How can a binder grip a surface where nonpolar groups lie among charged side chains and exposed backbone? It must cover the greasy parts without burying polar atoms that have no partner. That is the problem at this site on a 4'-phosphopantetheinyl transferase domain-containing protein from Gammaproteobacteria, and the binder is a nanobody. Every structure and effect described here is computed, with nothing measured in a lab.

Target sequence: MQDLHLWLCSRHNIANSDHFKRQVLSRYTGVAPQDWRFSLGQHGKPGLLDSLRPLDFNLSHSGDWLACAVTAGTVVGLDLERYDPDRDVMKLARRYFQADEIVALQACGKVDQIARFYDYWTLKEARIKARGAALGLELESSGFKLDFPANAGGVTGLGEIRENPDDLANQAYYCVLDPVAAYRLAICWLRPAGVLPRLRLFELRGADQSEREPSQLLRAVSTPG

Starting nanobody: DVQLQESGGGLVQAGGSLRLSCAASGSISSIFVMGWWRQAPGKEREFVARIISGSITNLADSVKGRFTISIDSAENTLALQMNRLKPEDTAVYYCFAAVGRQYWGQGTQVTVSS

Here is the predicted structure of the unmutated complex.
Amino acid sequence: MQDLHLWLCSRHNIANSDHFKRQVLSRYTGVAPQDWRFSLGQHGKPGLLDSLRPLDFNLSHSGDWLACAVTAGTVVGLDLERYDPDRDVMKLARRYFQADEIVALQACGKVDQIARFYDYWTLKEARIKARGAALGLELESSGFKLDFPANAGGVTGLGEIRENPDDLANQAYYCVLDPVAAYRLAICWLRPAGVLPRLRLFELRGADQSEREPSQLLRAVSTPG
Amino acid sequence: DVQLQESGGGLVQAGGSLRLSCAASGSISSIFVMGWWRQAPGKEREFVARIISGSITNLADSVKGRFTISIDSAENTLALQMNRLKPEDTAVYYCFAAVGRQYWGQGTQVTVSS
Repeated sequence: MQDLHLWLCSRHNIANSDHFKRQVLSRYTGVAPQDWRFSLGQHGKPGLLDSLRPLDFNLSHSGDWLACAVTAGTVVGLDLERYDPDRDVMKLARRYFQADEIVALQACGKVDQIARFYDYWTLKEARIKARGAALGLELESSGFKLDFPANAGGVTGLGEIRENPDDLANQAYYCVLDPVAAYRLAICWLRPAGVLPRLRLFELRGADQSEREPSQLLRAVSTPG
Repeated sequence: DVQLQESGGGLVQAGGSLRLSCAASGSISSIFVMGWWRQAPGKEREFVARIISGSITNLADSVKGRFTISIDSAENTLALQMNRLKPEDTAVYYCFAAVGRQYWGQGTQVTVSS
């Protein structure tokens, strides 16, 4: 197994996303938060200086929340989205999703349709952040088959995520989480063959932190290879 | 909380070798990042070596080819093998661990005489 850490923080508990990034990364390197130096990566993804590799990280924020994934020896992307109840999710899906995903959304009741849209949207964005660092990928270049209920409440048991087509999916691990009510979060972790991530989840609250069990927030994962 | 205890420091002649060990409370295999930092008199603490997820290693340029970092799962220890030591390697060596928080040992003195 290889480590994958997810950090969550309310925007009200941190000064800004740069401060959040510095607080998270300083926990891994022995470098004080104010002493971090970053390079700009391709497409605006921040990079670590060469002397601090092989850590990789990815940030996302939406609404009142910030998220950061940290790993080593591979690449990670994540996307965090607060539901927008006024968004025409079917219009966006018809433009950016694959045909079978559009059919799955059409089959949802109205309440579940928004949640399911953000399942697809966050997975596609997380994938682009992980793989698109090297290539210009489009939202429709992959699809997902989701074997779990769309809604945020009342679900027990871990669902399954399958990426389509398989040739890129053979080297990625996905998970979907409910980090906070009315939010969806997805992670794409480019996995070495036969390796599963050891996911750990932390929340920052100012200078303090706590660890939470991922099983409390996980909705679904990729089937192990 | 992770507690770290260094050992293996001492006095050695230039060209000699030392092996530092760091014992950790709890399972060392569950610690995401472990490593060594050093601080010479009058200087800032500097990075020496790290091992990530128990297998991926990174060393400072000044010690590449001379130092090796490893984990002994059976002994539950982090090791730093230091070969071809130079007077410039004289410092207090600190064990470092990160698993959501950072933890530091108390340090062990390494003195390399000319």

Numbering runs sequentially along each chain and follows no antibody scheme. Each round makes one swap in the parent, meaning the best nanobody so far.

Q: What does p.Phe32Arg, in CDR1, do?

A: The variant is predicted to bind far worse. Phe32 nestles against the target's Asp3, His5, Tyr28, Leu55, Thr71 and Ala72, whereas the arginine variant cannot be placed reliably. A flexible, charged chain is probably a poor substitute for a nonpolar ring here, even with an aspartate nearby. The parent stays.

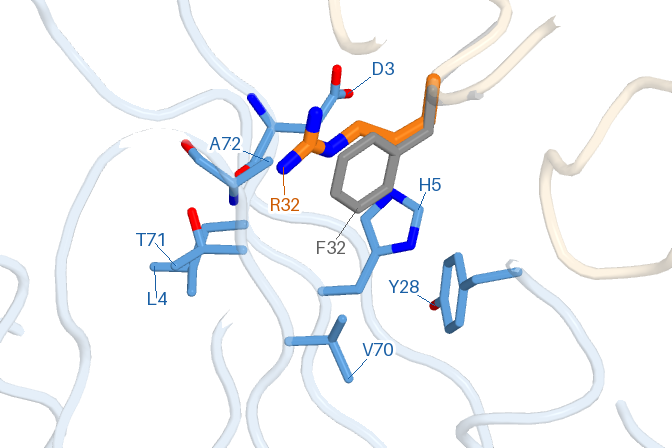
The p.Phe32Arg variant laid onto the parent's pose, with the old side chain gray, the new one orange, and target residues including Asp3, His5 and Tyr28 blue. The close-ups each come from a single predicted structure, whose polar contacts are dashed; the text follows the consensus of the predictions, so the two can differ.

Q: How does p.Ile56Val, in CDR2, fare?

A: Predicted affinity decreases, and the swap is dropped. Ile56 rests on the target's Pro54 and Ala72, but with valine the binding geometry is uncertain. Being one carbon shorter, valine may cover this nonpolar patch less fully.

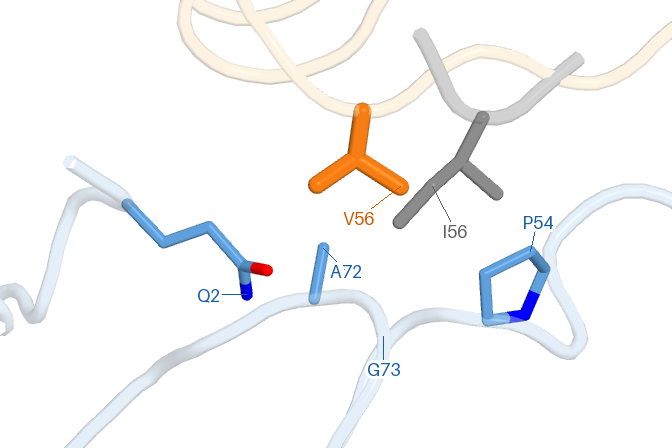
The p.Ile56Val swap near the target's Pro54 and Ala72.

Q: What follows from p.Phe32Val?

A: The modelled interaction gets weaker, though less drastically than with arginine, and no dependable pose emerges. Valine is nonpolar but presumably too small to span the target surface from His5 to Leu55 as the ring does. Phe32 remains.

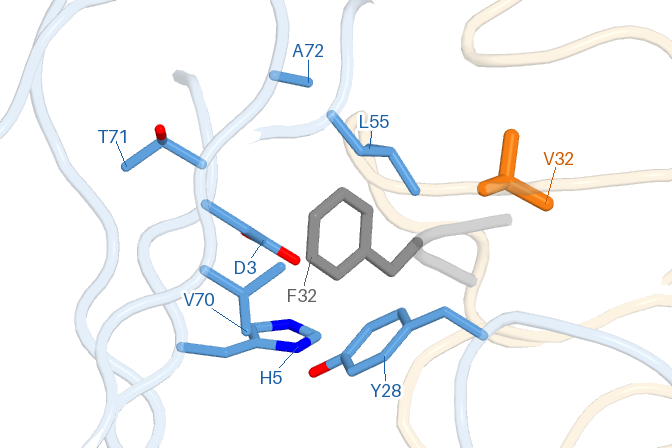
The p.Phe32Val swap with the target's His5, Tyr28, Leu55 and Ala72.

Q: What is the effect of p.Ser53Tyr, in CDR2?

A: It is expected to reduce affinity sharply, so it is set aside. Ser53 hydrogen-bonds to both the backbone and the side chain of the target's Asp3. The tyrosine variant has no trustworthy placement. Its hydroxyl sits at the end of a bulky ring, probably too far out to serve the same partner.

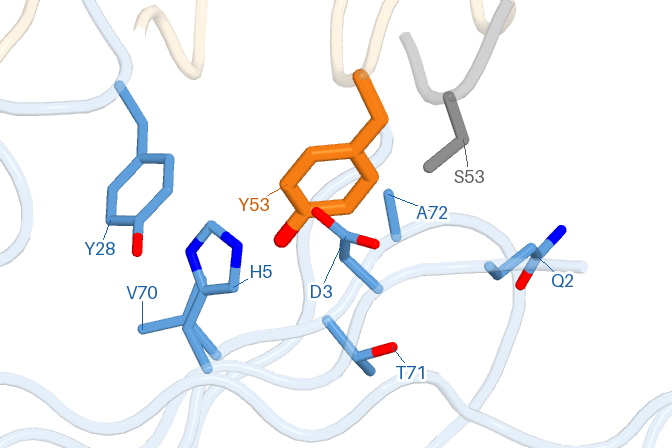
The p.Ser53Tyr swap near the target's Gln2, Asp3 and His5.

Q: What happens with p.Phe96Asn, in CDR3?

A: Predicted binding is reduced. Phe96 lies across the target's Tyr28, Thr29 and Gly30, where a helix runs into a loop. With asparagine the pose is in doubt, and a small polar amide likely cannot replace that broad, flat contact. The parent is kept.

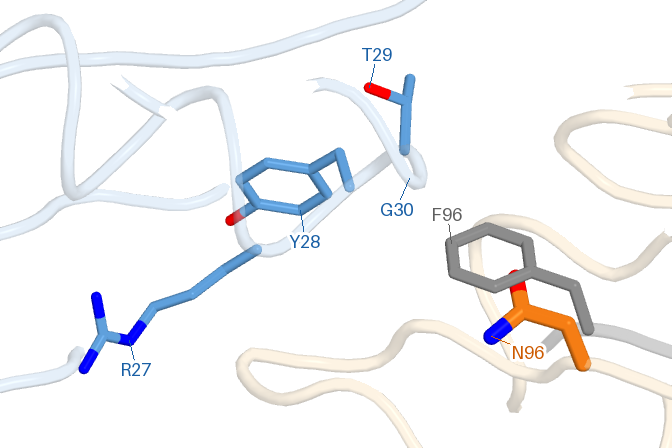
The p.Phe96Asn swap beside the target's Tyr28, Thr29 and Gly30.

Q: How does p.Asn58Asp, in CDR2, compare?

A: It is predicted to bind better and becomes the parent. Asn58 only grazes the target's Arg53 and Pro54, while Asp58 settles against Pro54, and the nanobody's Phe32 now also reaches the target's Val70. No salt bridge to Arg53 appears, so a snugger fit is a likelier explanation than charge pairing.

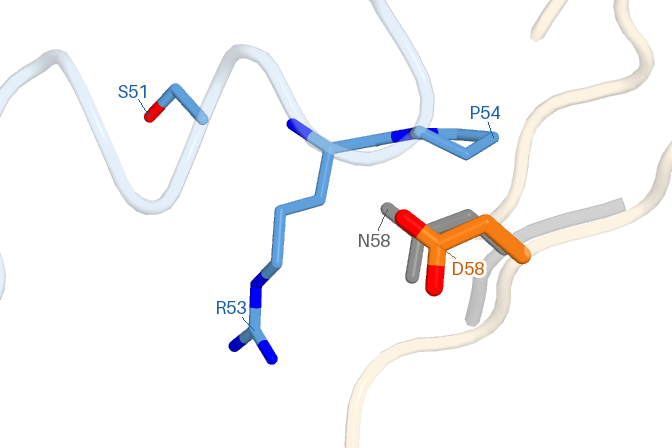
The p.Asn58Asp swap with the target's Ser51, Arg53 and Pro54.

Q: What comes of p.Arg50Lys, in CDR2?

A: Predicted binding is essentially unchanged. Arginine and lysine both hydrogen-bond to the backbone of the target's Ser51 and Arg53, which suggests that either long, positively charged donor can serve these carbonyls. The parent keeps Arg50.

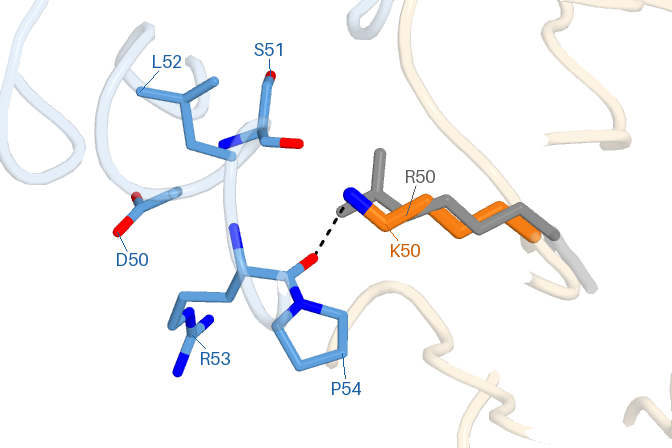
The p.Arg50Lys swap beside the target's Ser51, Leu52 and Arg53.

Q: What does p.Gln102Ala, in CDR3, do?

A: Predicted affinity decreases, so Gln102 stays. Glutamine hydrogen-bonds to the backbone of the target's Ser26 and leans on Arg27, whereas alanine merely brushes Arg27. A methyl group seems too short to reach across to this helix.

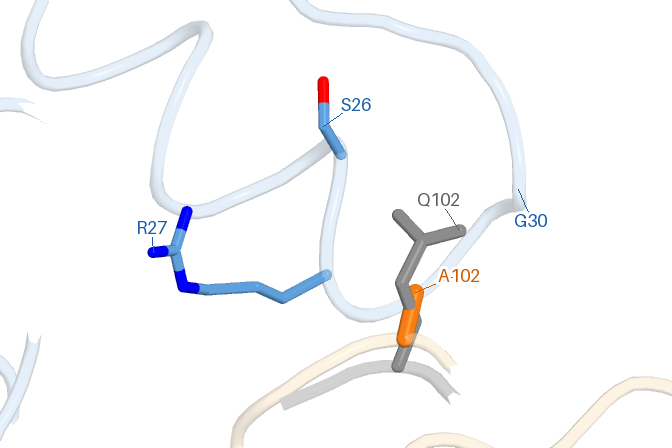
The p.Gln102Ala swap near the target's Ser26, Arg27 and Gly30.

Q: How does p.Phe32Tyr fare?

A: The modelled interaction gets much weaker, and the swap is discarded. The phenylalanine ring is surrounded by target residues including Tyr28, Leu55, Val70 and Ala72, and adding a hydroxyl leaves no convincing pose. The site may have neither room nor a hydrogen-bond partner for that oxygen.

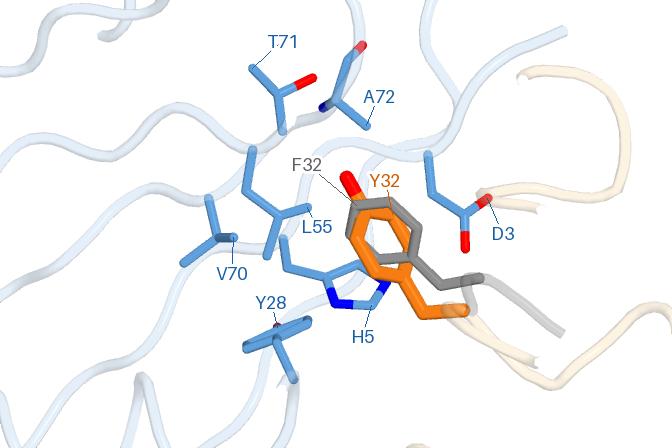
The p.Phe32Tyr swap among the target's Tyr28, Leu55, Val70 and Ala72.

Q: What is the effect of p.Asp58Gln?

A: The variant is predicted to bind about as well as the parent, which keeps Asp58. Glutamine also sits against the target's Pro54, although the nanobody's Ile52 loses contact with the target's Ala72. Since a neutral residue does comparably, negative charge appears unnecessary here.

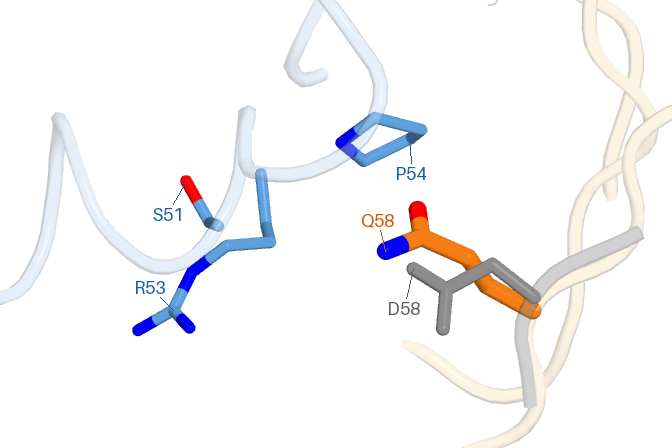
The p.Asp58Gln swap with the target's Ser51, Arg53 and Pro54.

Q: What follows from p.Val99Asn, in CDR3?

A: Predicted affinity increases greatly, and this variant is the new parent. Val99 only skims the target's His5, Arg200 and Phe202. Asn99 hydrogen-bonds to Arg200 through both its side chain and its backbone, while the nanobody's Gly100 gives up a backbone hydrogen bond to the target's Arg27. The gain plausibly comes from offering the arginine an amide oxygen, an acceptor that valine's side chain lacks.

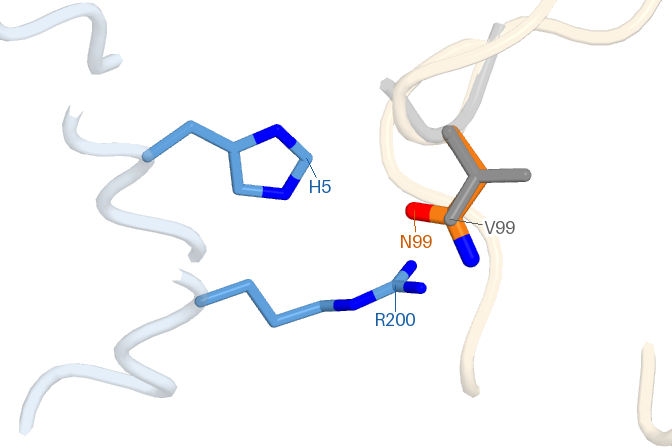
The p.Val99Asn swap beside the target's His5 and Arg200.

Q: What happens with p.Ser30Asp, in CDR1?

A: Predicted binding stays about level, and the swap is not adopted. Ser30 hardly meets the target's Arg198, while Asp30 forms a salt bridge with it. The attraction may be offset by the cost of pulling water away from both charges.

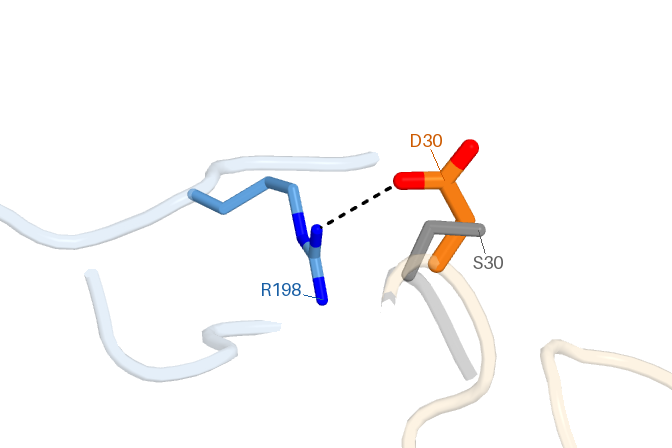
The p.Ser30Asp swap with the target's Arg198.

Q: How does p.Ile31Phe, in CDR1, compare?

A: This swap is expected to reduce affinity, so Ile31 remains. Isoleucine has only glancing contact with the target's Arg198, and phenylalanine is similarly peripheral to Arg198 and Asp3. The nanobody's Ala98 loses its contact with the target's Tyr28, hinting at an indirect disturbance, but the local contacts do not explain the result.

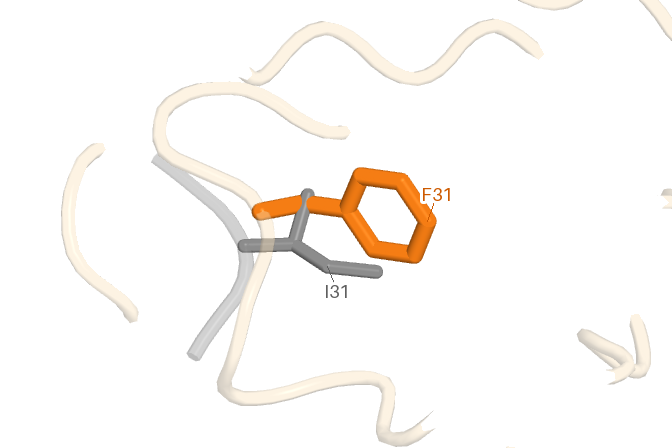
The p.Ile31Phe swap, with no target residue close enough to be drawn.

Q: What comes of p.Gly100Asp, in CDR3?

A: The modelled interaction is about as strong as before, and Gly100 is kept. Glycine's backbone hydrogen-bonds to the target's Gln209. Aspartate bonds to Gln209 through its side chain and to Arg27 through its backbone, and lies against Phe202 and Gln209. However, the nanobody's Asn99 loses its bonds to the target's Arg200, and framework Trp37 slips off the target's Thr29. Gains and losses probably cancel.

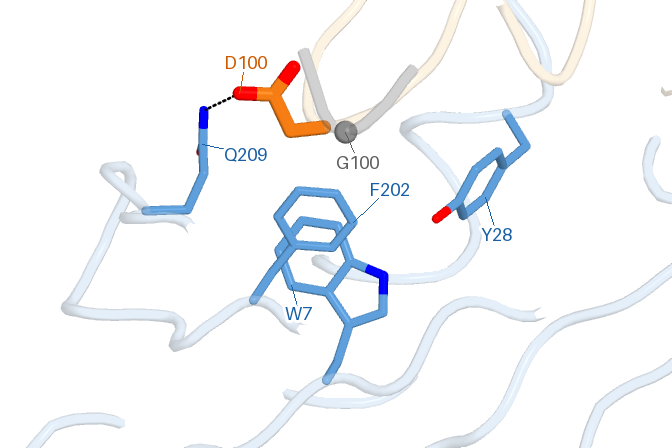
The p.Gly100Asp swap near the target's Trp7, Tyr28, Phe202 and Gln209.

Q: What does p.Gln102Leu do?

A: Predicted affinity shows little change, so the parent stands. Leucine gives up glutamine's hydrogen bond to the target's Ser26 and lightly touches the stretch from Ser26 to Gly30. The nanobody's Ser30 gains a backbone hydrogen bond to the target's Arg198, while its Trp37 and Phe96 lose some packing. Taken with the alanine result, this suggests that side-chain size matters more here than that particular bond.

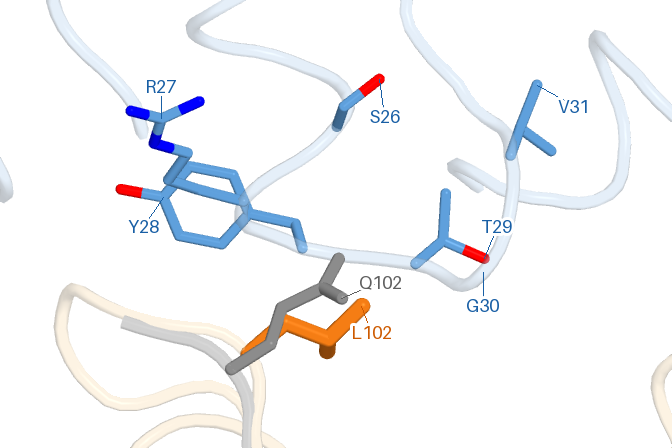
The p.Gln102Leu swap along the target's Ser26 to Val31.

Q: How does p.Phe32Tyr fare in the parent that carries Asn99?

A: It is predicted to bind far worse here too, and is dropped. Phenylalanine's close fit against the target's Tyr28, Leu55 and Val70 again gives way to an uncertain pose. The bonds that Asn99 makes in the parent do not seem to compensate for a hydroxyl at this spot.

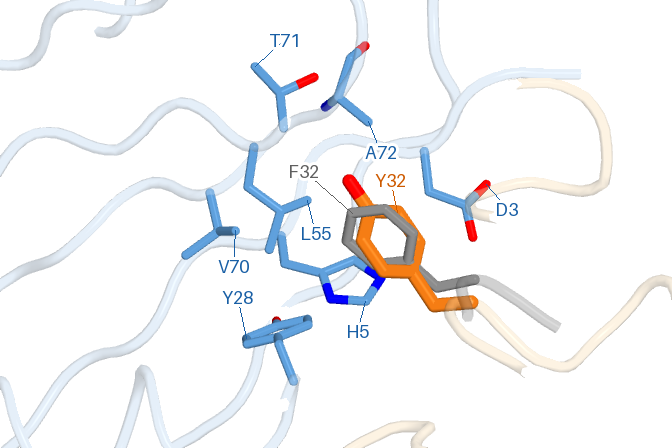
The p.Phe32Tyr swap with the target's His5, Tyr28, Leu55 and Val70.

Q: What is the effect of p.Ile52Asn, in CDR2?

A: Predicted binding is greatly reduced, and Ile52 stays. Isoleucine covers the target's Pro54, Leu55 and Ala72, whereas asparagine hydrogen-bonds to the backbone of the target's Arg53, and the whole nanobody shifts. Despite some new contacts, its Phe32 leaves the target's Asp3, its Arg50 loses the bond to the target's Ser51, and its Arg101 comes close to the target's like-charged Arg200. The lost nonpolar packing probably helped hold the pose.

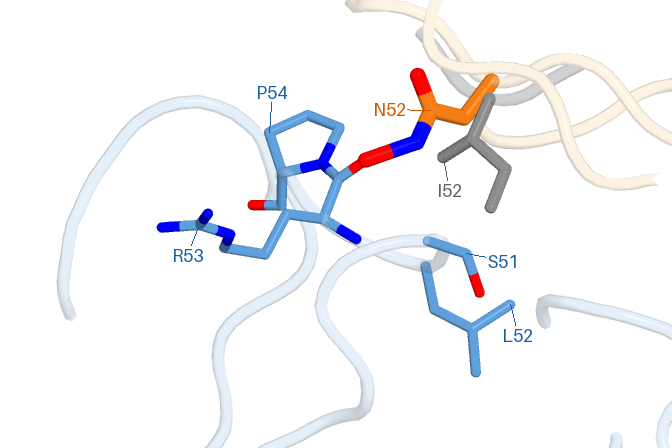
The p.Ile52Asn swap near the target's Ser51, Leu52, Arg53 and Pro54, with the parent laid onto the new pose.

The best design overall carries p.Asn58Asp and p.Val99Asn. It is predicted to bind far better than the starting nanobody, with moderate confidence in the modelled interface.

Final nanobody: DVQLQESGGGLVQAGGSLRLSCAASGSISSIFVMGWWRQAPGKEREFVARIISGSITDLADSVKGRFTISIDSAENTLALQMNRLKPEDTAVYYCFAANGRQYWGQGTQVTVSS

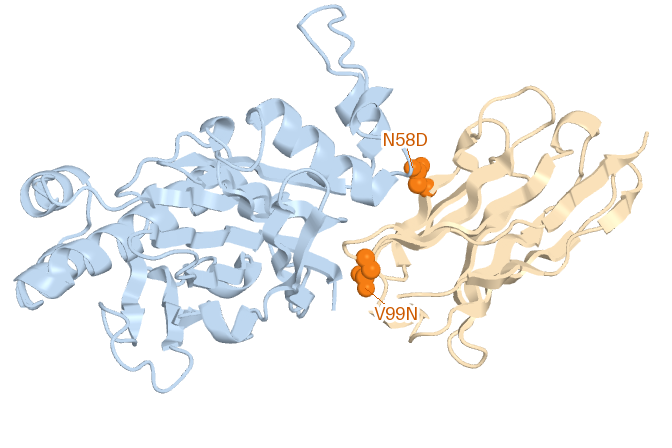
The final complex, with the target pale blue, the nanobody pale orange, and the side chains that differ from the start as orange spheres.

The predictions favor a nonpolar core in the binder. Phe32 fits among the target's Tyr28, Leu55, Val70 and Ala72, and none of arginine, valine or tyrosine replaces it. Ile52 and Ile56 cover the target's Pro54 and Ala72, while Phe96, flanked by framework Trp37 and Trp104, covers the end of the target's helix around Gly30.

Around that core, they favor well-placed polar groups: Asn99 for the target's Arg200, a small Ser53 for its Asp3, and arginine or lysine at binder position 50 for its backbone carbonyls. Binder position 58 does well with aspartate or glutamine against the target's Pro54, and position 102 with a side chain the size of glutamine or leucine.

The changes to avoid are smaller or more polar side chains in the core, bulky rings at binder positions 31 and 53, and alanine at 102. Extra charged contacts from positions 30 and 100 bring no predicted gain, so each new bond has to be weighed against what it costs the rest of the interface.